A phenylalanine among methionines marks this site on the target, a sterol carrier family protein from Rhodobacterales. The binder is a 93-residue minibinder. All structures and binding outcomes here are computed, not measured.

Target sequence: MSDVMAEAEAALKAKLADADIGGTVKFDIEGEGAIMVDDGGVRQGDDAADVTLKADADTFREILDGSLNPTAAFMGGKLTVDGDMGLAMKLASELG

Starting binder: MLNLKGLTLPQQIAKTKTDIIDTTKLIPAIPVVMAQVRQEIADLKNNPGDLSHKEAKEKIKEKKAILRSYKELERLNKILLPELKEQLRRLQQ

Modelled complex:
Amino acid sequence: MSDVMAEAEAALKAKLADADIGGTVKFDIEGEGAIMVDDGGVRQGDDAADVTLKADADTFREILDGSLNPTAAFMGGKLTVDGDMGLAMKLASELG
Amino acid sequence: MLNLKGLTLPQQIAKTKTDIIDTTKLIPAIPVVMAQVRQEIADLKNNPGDLSHKEAKEKIKEKKAILRSYKELERLNKILLPELKEQLRRLQQ
């Protein structure tokens, strides 16, 4: 049982409740699992996505609680972005 | 509008000014981190250390993908910056 996954899912649901994502985003939490975000909502899953954001659990926790800017995490190498960078930037604006 | 939901006009102006400052700082930072990644690739090619040839090639492939991501971020922010400046101009009319 992963409290990290449940915490991340709940935080993403809260942060993105009224966001228009415009695509499918995967949050790959290293060593834990993946969370899918699209126009249908937030769910745990590891499916194909338009962009995959990969980081460790601590990095995602800091991003979701607002203590770490997602762009700074990417520039510092703590967050990896694979796929549609434009979608990633839009998501960062919604989280930030 | 670039994430201006629920803001008063003064708040929209302040956020747009902050976004302009942040974007202006980001654009020149990207080539610096890309140069660092290119050096890492060169180092792997010249001295892979304990890595097998296959392992070194896979790491280089991953770093090249990272370079493509930084290049795309740079391109998008160079497009974004003039849009933010026009947004500020309209908000201040």

On binder helix 1, L26, I30 and V33 gather around target M75. On helix 2, S69, Y70, E72, L73 and L76 cover target F74, M75, M85 and M89. Each trial mutates the reference, the best design so far, initially this one.

## Trial 1: position 72

By the model's reckoning, E to L at position 72 gives a far weaker binder than the reference. Binder E72 rests against target M85, but the variant cannot be placed reliably. Leucine ordinarily suits methionine, so this contact leaves the loss unexplained.

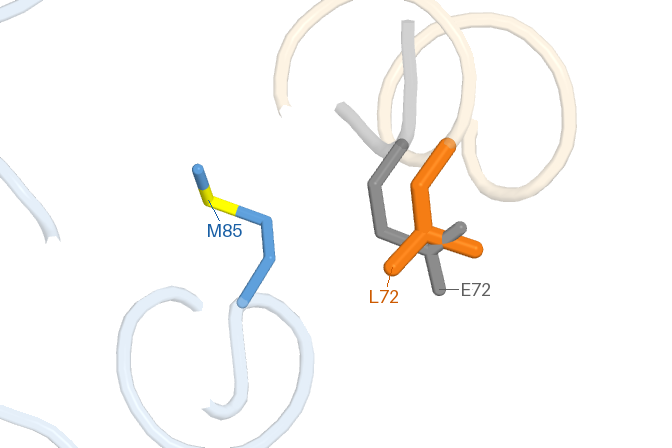
E to L at position 72, overlaid on the earlier pose, with the old side chain gray, the new orange and target M85 blue. Only one of the repeated predictions is pictured each time, with dashes for its possible hydrogen bonds; some don't hold up in repeat predictions, and the text doesn't count them.

## Trial 2: position 26

L to A at position 26 sharply reduces predicted affinity. Leucine lies against target T71 and M75; with alanine, the binding geometry is uncertain. A methyl group is probably too short to cover them.

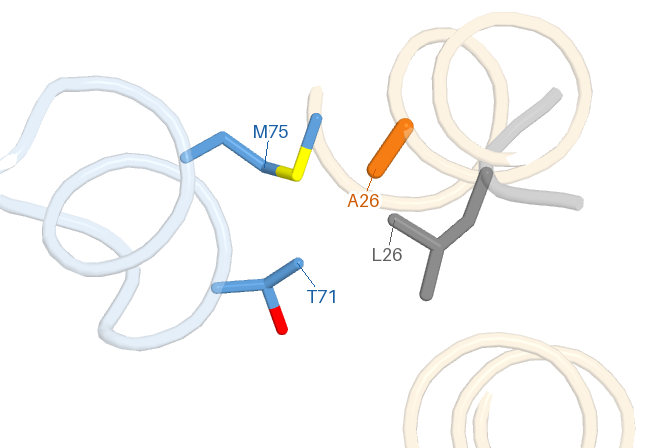
L to A at position 26, with target T71 and M75.

## Trial 3: positions 53 and 69

H to E at position 53 with S to D at position 69 ranks far below the reference for predicted binding. Binder H53 has no lasting contact, while S69 touches target F74 and hydrogen-bonds to the V81 backbone. No dependable complex emerges. Aspartate may fit poorly there, but its effect is not isolated.

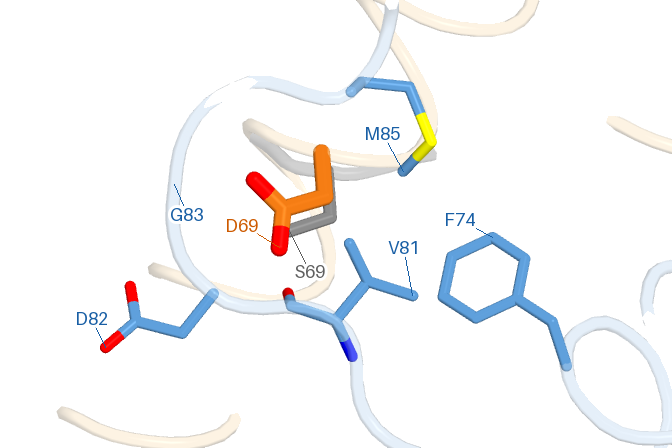
S to D at position 69, overlaid on the earlier pose, with target F74, V81 and D82.

## Trial 4: positions 69 and 70

With S to I at position 69 and Y to F at position 70, the mutant is expected to bind far less avidly. Both mutations remove hydroxyls, from binder residues that hydrogen-bond to the target backbone at V81 and F74 respectively. Either could explain why placement becomes uncertain.

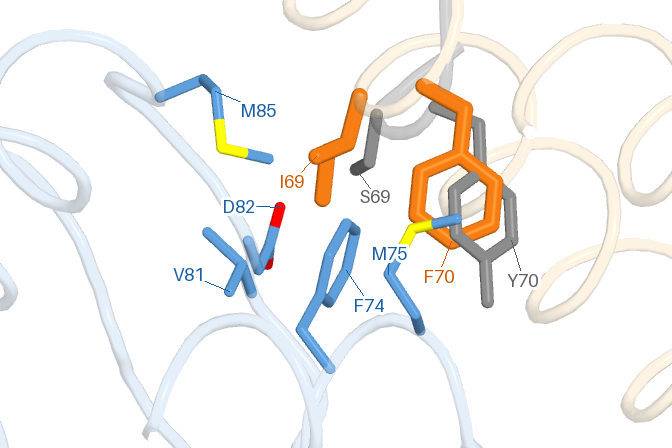
S to I at position 69 and Y to F at position 70, overlaid on the earlier pose, with target F74, M75 and V81.

## Trial 5: positions 72 and 77

E to M at position 72 with N to M at position 77 makes a far weaker binder in the model. Originally, E72 meets target M85 and N77 grazes target M89. The variant has no trustworthy pose, so added hydrophobicity near methionines is evidently no guarantee of fit.

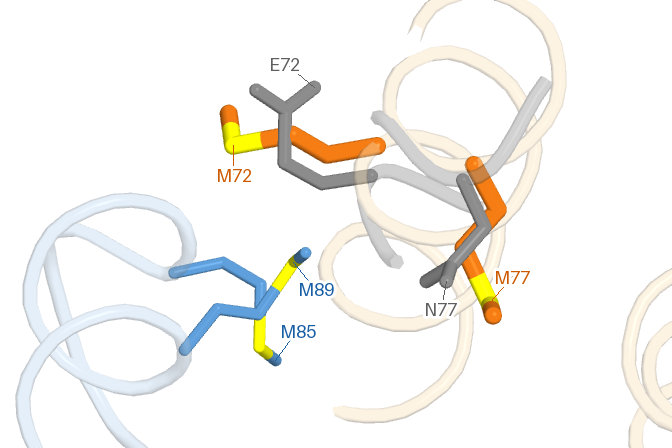
E to M at position 72 and N to M at position 77, overlaid on the earlier pose, with target M85 and M89.

## Trial 6: position 69

S to N at position 69 greatly reduces computed affinity. Asparagine can hydrogen-bond, as serine does to target V81, yet the complex is poorly defined. Polarity alone seems insufficient, and space may be tight.

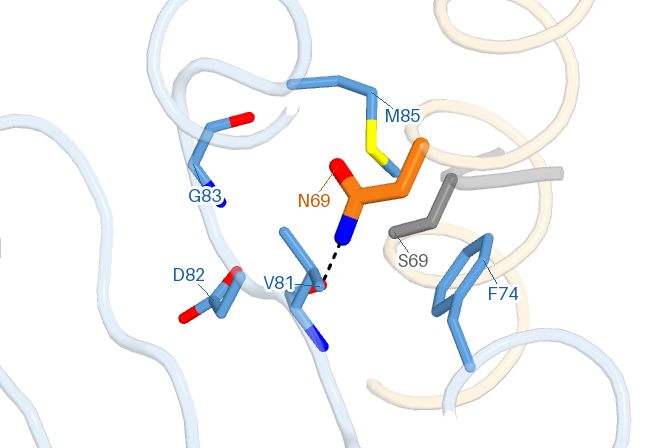
S to N at position 69, with target F74, V81 and D82.

## Trial 7: positions 73 and 76

L to M at position 73 with L to K at position 76 ranks far lower for predicted binding. Both leucines cover target M85 and M89, and L73 also reaches F74. The variant's placement is unresolved. Burying lysine's charge could be costly, though either mutation may be responsible.

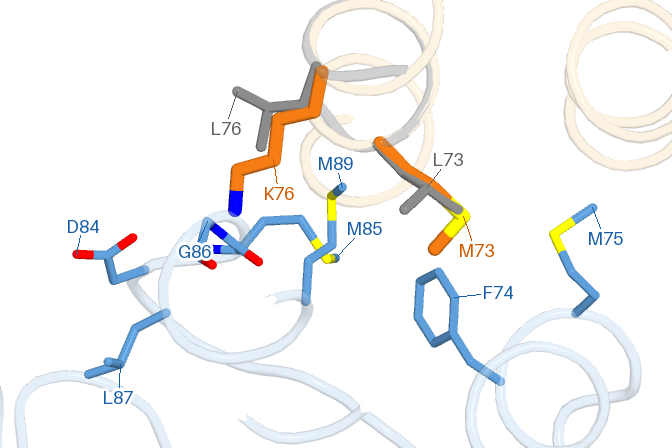
L to M at position 73 and L to K at position 76, overlaid on the earlier pose, with target F74, M85 and M89.

## Trial 8: position 69

With S to I at position 69 alone, the mutant is expected to bind far less avidly. No reliable arrangement appears. Isoleucine cannot replace serine's hydrogen bond to target V81, and its branched bulk may crowd target F74.

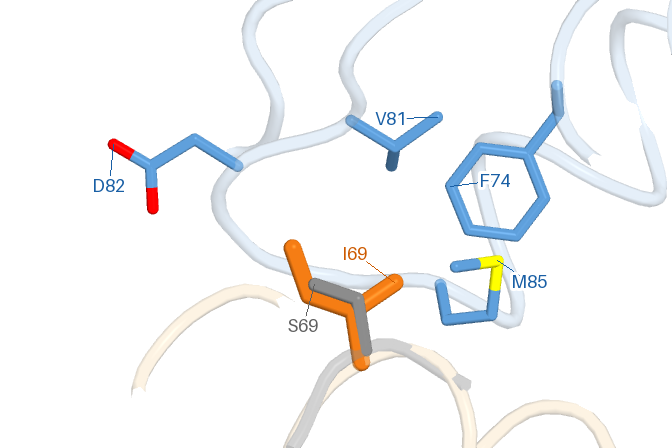
S to I at position 69, overlaid on the earlier pose, with target F74 and V81.

## Trial 9: position 76

By the model's reckoning, L to M at position 76 gives a far weaker binder. Leucine's packing against target M85 and M89 gives way to an uncertain interface. Its compact, branched shape may matter as well as its hydrophobicity.

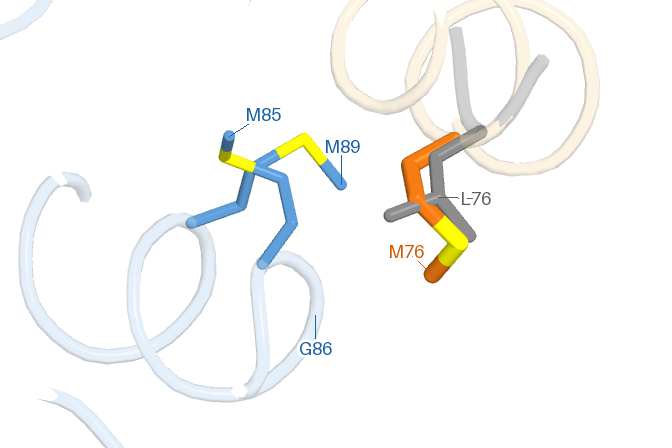
L to M at position 76, with target M85, G86 and M89.

## Trial 10: position 70

Y to L at position 70 sharply reduces predicted affinity. Tyrosine lies against target F74 and M75 and hydrogen-bonds to the F74 backbone. Leucine offers neither ring nor hydroxyl, plausibly why the model cannot settle on a complex.

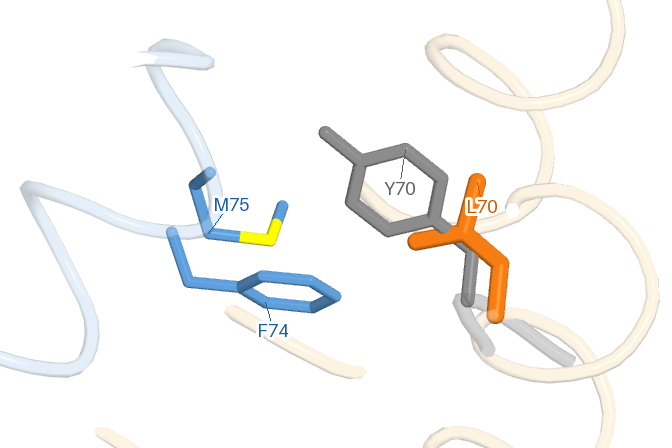
Y to L at position 70, overlaid on the earlier pose, with target F74 and M75.

## Trial 11: position 30

Against the reference, I to L at position 30 ranks lower for predicted binding. Isoleucine touches target M75, while the variant's docking is doubtful. These residues are isomers, so branching probably matters.

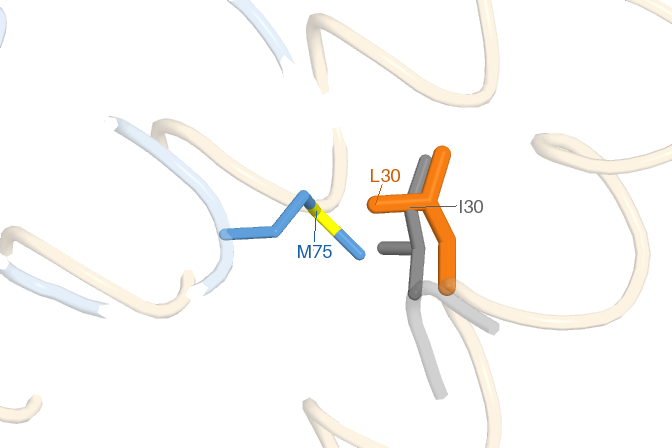
I to L at position 30, with target M75.

## Trial 12: positions 26 and 73

With L to E at position 26 and L to N at position 73, the mutant is expected to bind far less avidly. Binder L26 covers target T71 and M75, and L73 covers F74, M85 and M89. No clear binding mode remains. Polar groups probably suit these surfaces poorly, though the two effects cannot be separated.

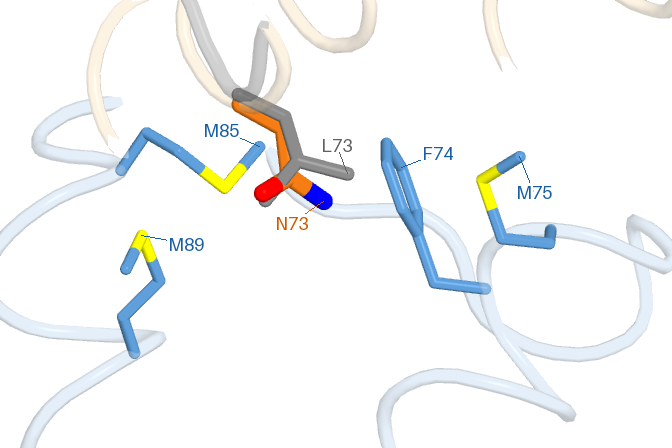
L to N at position 73, overlaid on the earlier pose, with target F74, M85 and M89.

## Trial 13: position 76

L to F at position 76 makes a far weaker binder in the model. Leucine fits against target M85 and M89, whereas phenylalanine yields no convincing complex. As with methionine, shape is the likely problem.

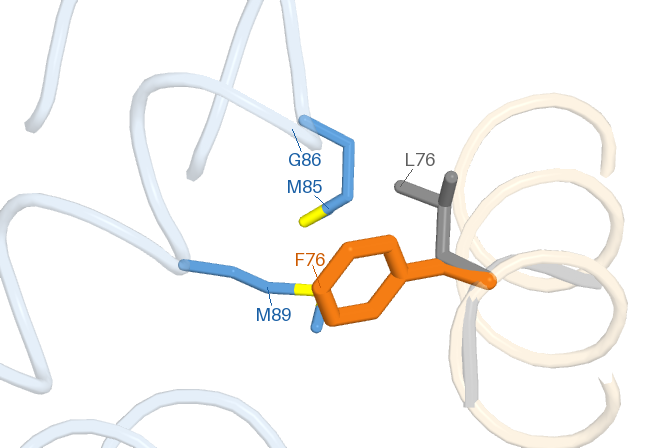
L to F at position 76, overlaid on the earlier pose, with target M85 and M89.

## Trial 14: position 66

I to M at position 66 greatly enhances predicted affinity, and this variant becomes the reference. Isoleucine has no consistent target contact; methionine just brushes G77 in a target loop. Its longer reach may help, but so light a touch does not explain so large a gain.

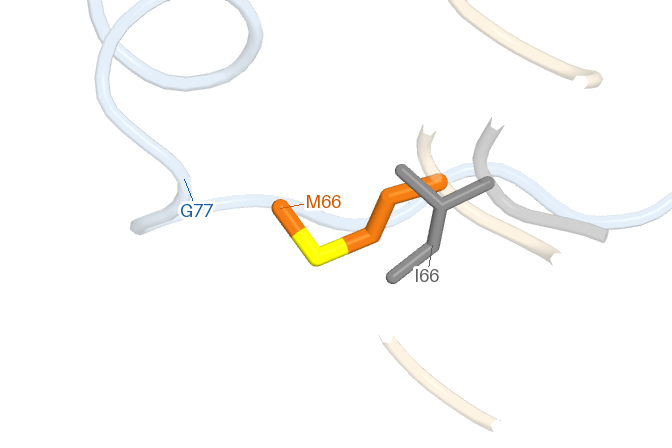
I to M at position 66, with target G77.

## Trial 15: position 33

V to R at position 33 ranks higher for predicted binding and joins M66 in the reference. Arginine keeps valine's contact with target M75 and adds a hydrogen bond to that residue's backbone. The gain plausibly comes from pairing a nonpolar stem with a hydrogen-donating tip.

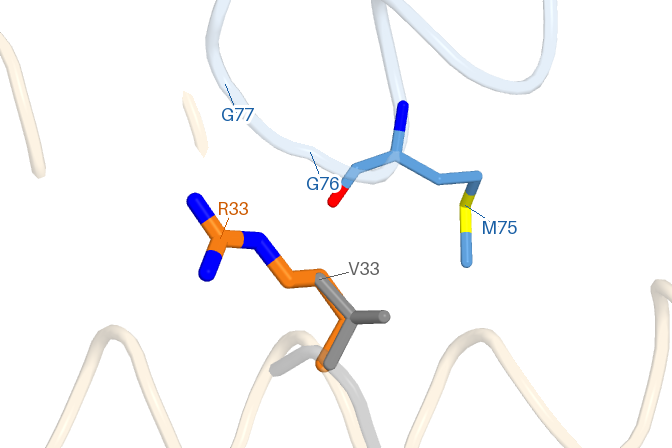
V to R at position 33, with target M75, G76 and G77.

## Trial 16: positions 1 and 26

With M to Y at position 1 and L to N at position 26, the mutant is expected to bind far less avidly. In the reference, binder M1 touches target M89 and hydrogen-bonds through its own backbone to target S93. Tyrosine keeps both and adds packing against S93. Binder N26, however, loses target M75 and only skims T71, making it the likelier cause.

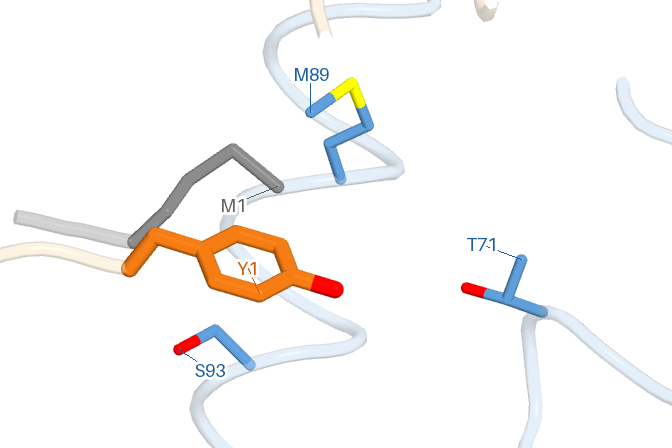
M to Y at position 1, with target T71, M89 and S93.

## Trial 17: position 69

By the model's reckoning, S to E at position 69 gives a far weaker binder. Glutamate lies against target F74 and V81, but loses serine's hydrogen bond and approaches the negative target D82. Repulsion may compound a size problem, since every replacement tried here is larger than serine.

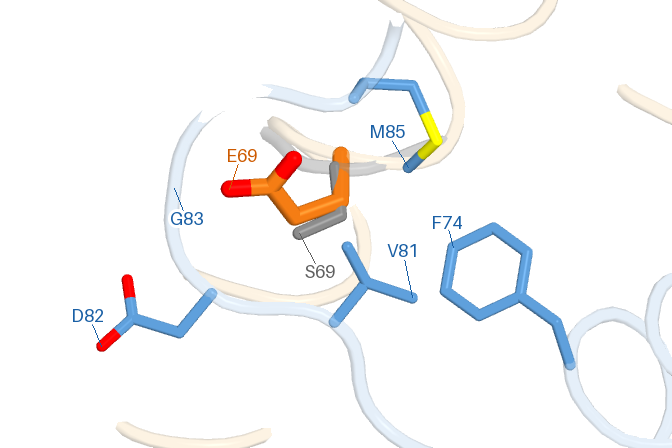
S to E at position 69, with target F74, V81 and D82.

## Trial 18: positions 1 and 73

M to S at position 1 with L to F at position 73 greatly enhances predicted affinity, and both are kept. Binder S1 gives up methionine's contacts and merely grazes target S93. Binder F73 retains target F74, M85 and M89 and adds T71 and M75, while S69 loses its hydrogen bond to target V81. The ring's broader coverage may outweigh these losses, but neither mutation is tested alone.

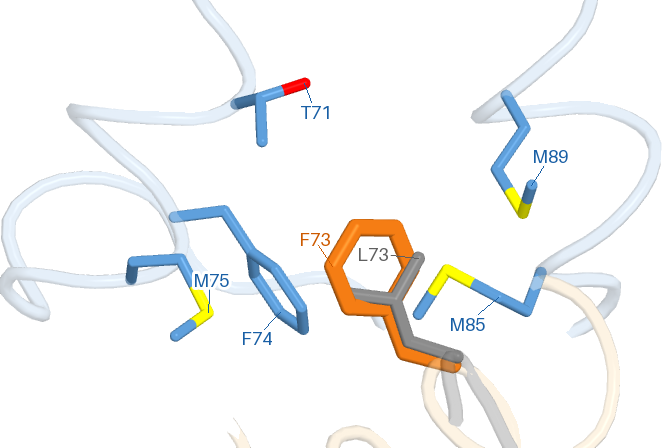
L to F at position 73, with target T71, F74, M75, M85 and M89.

## What the target wants

The best design carries S1, R33, M66 and F73, and ranks far above the start for predicted binding.

Final binder: SLNLKGLTLPQQIAKTKTDIIDTTKLIPAIPVRMAQVRQEIADLKNNPGDLSHKEAKEKIKEKKAMLRSYKEFERLNKILLPELKEQLRRLQQ

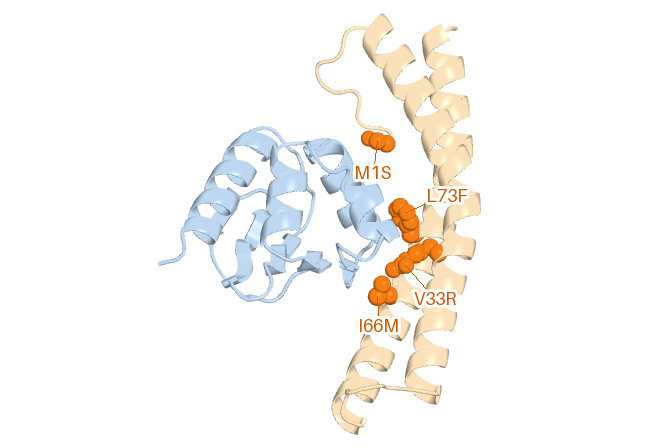
The final complex, with the target pale blue, the binder pale orange and side chains that differ from the start as orange spheres.

In this confidently modelled interface, two helices cover the target's phenylalanine and methionine patch. From a binder loop, N3 hydrogen-bonds to target E94, and K5 to the backbone of target D18.

The predictions favor closely fitted nonpolar side chains on the binder: L26 and I30 against target M75, L76 against target M85 and M89, and F73, tested only alongside S1, across the middle. They also favor residues that both pack and hydrogen-bond to the target backbone, Y70 at F74 and R33 at M75. Methionine is preferred at binder position 66 and glutamate at 72, for reasons the contacts leave unclear. Serine is preferred at 69, perhaps chiefly for its size, since the best design lacks its hydrogen bond.

The same predictions argue against larger or acidic residues at 69, short or polar ones at 26, and replacing tyrosine at 70. At 30 and 76, they disfavor even the conservative hydrophobic swaps tried.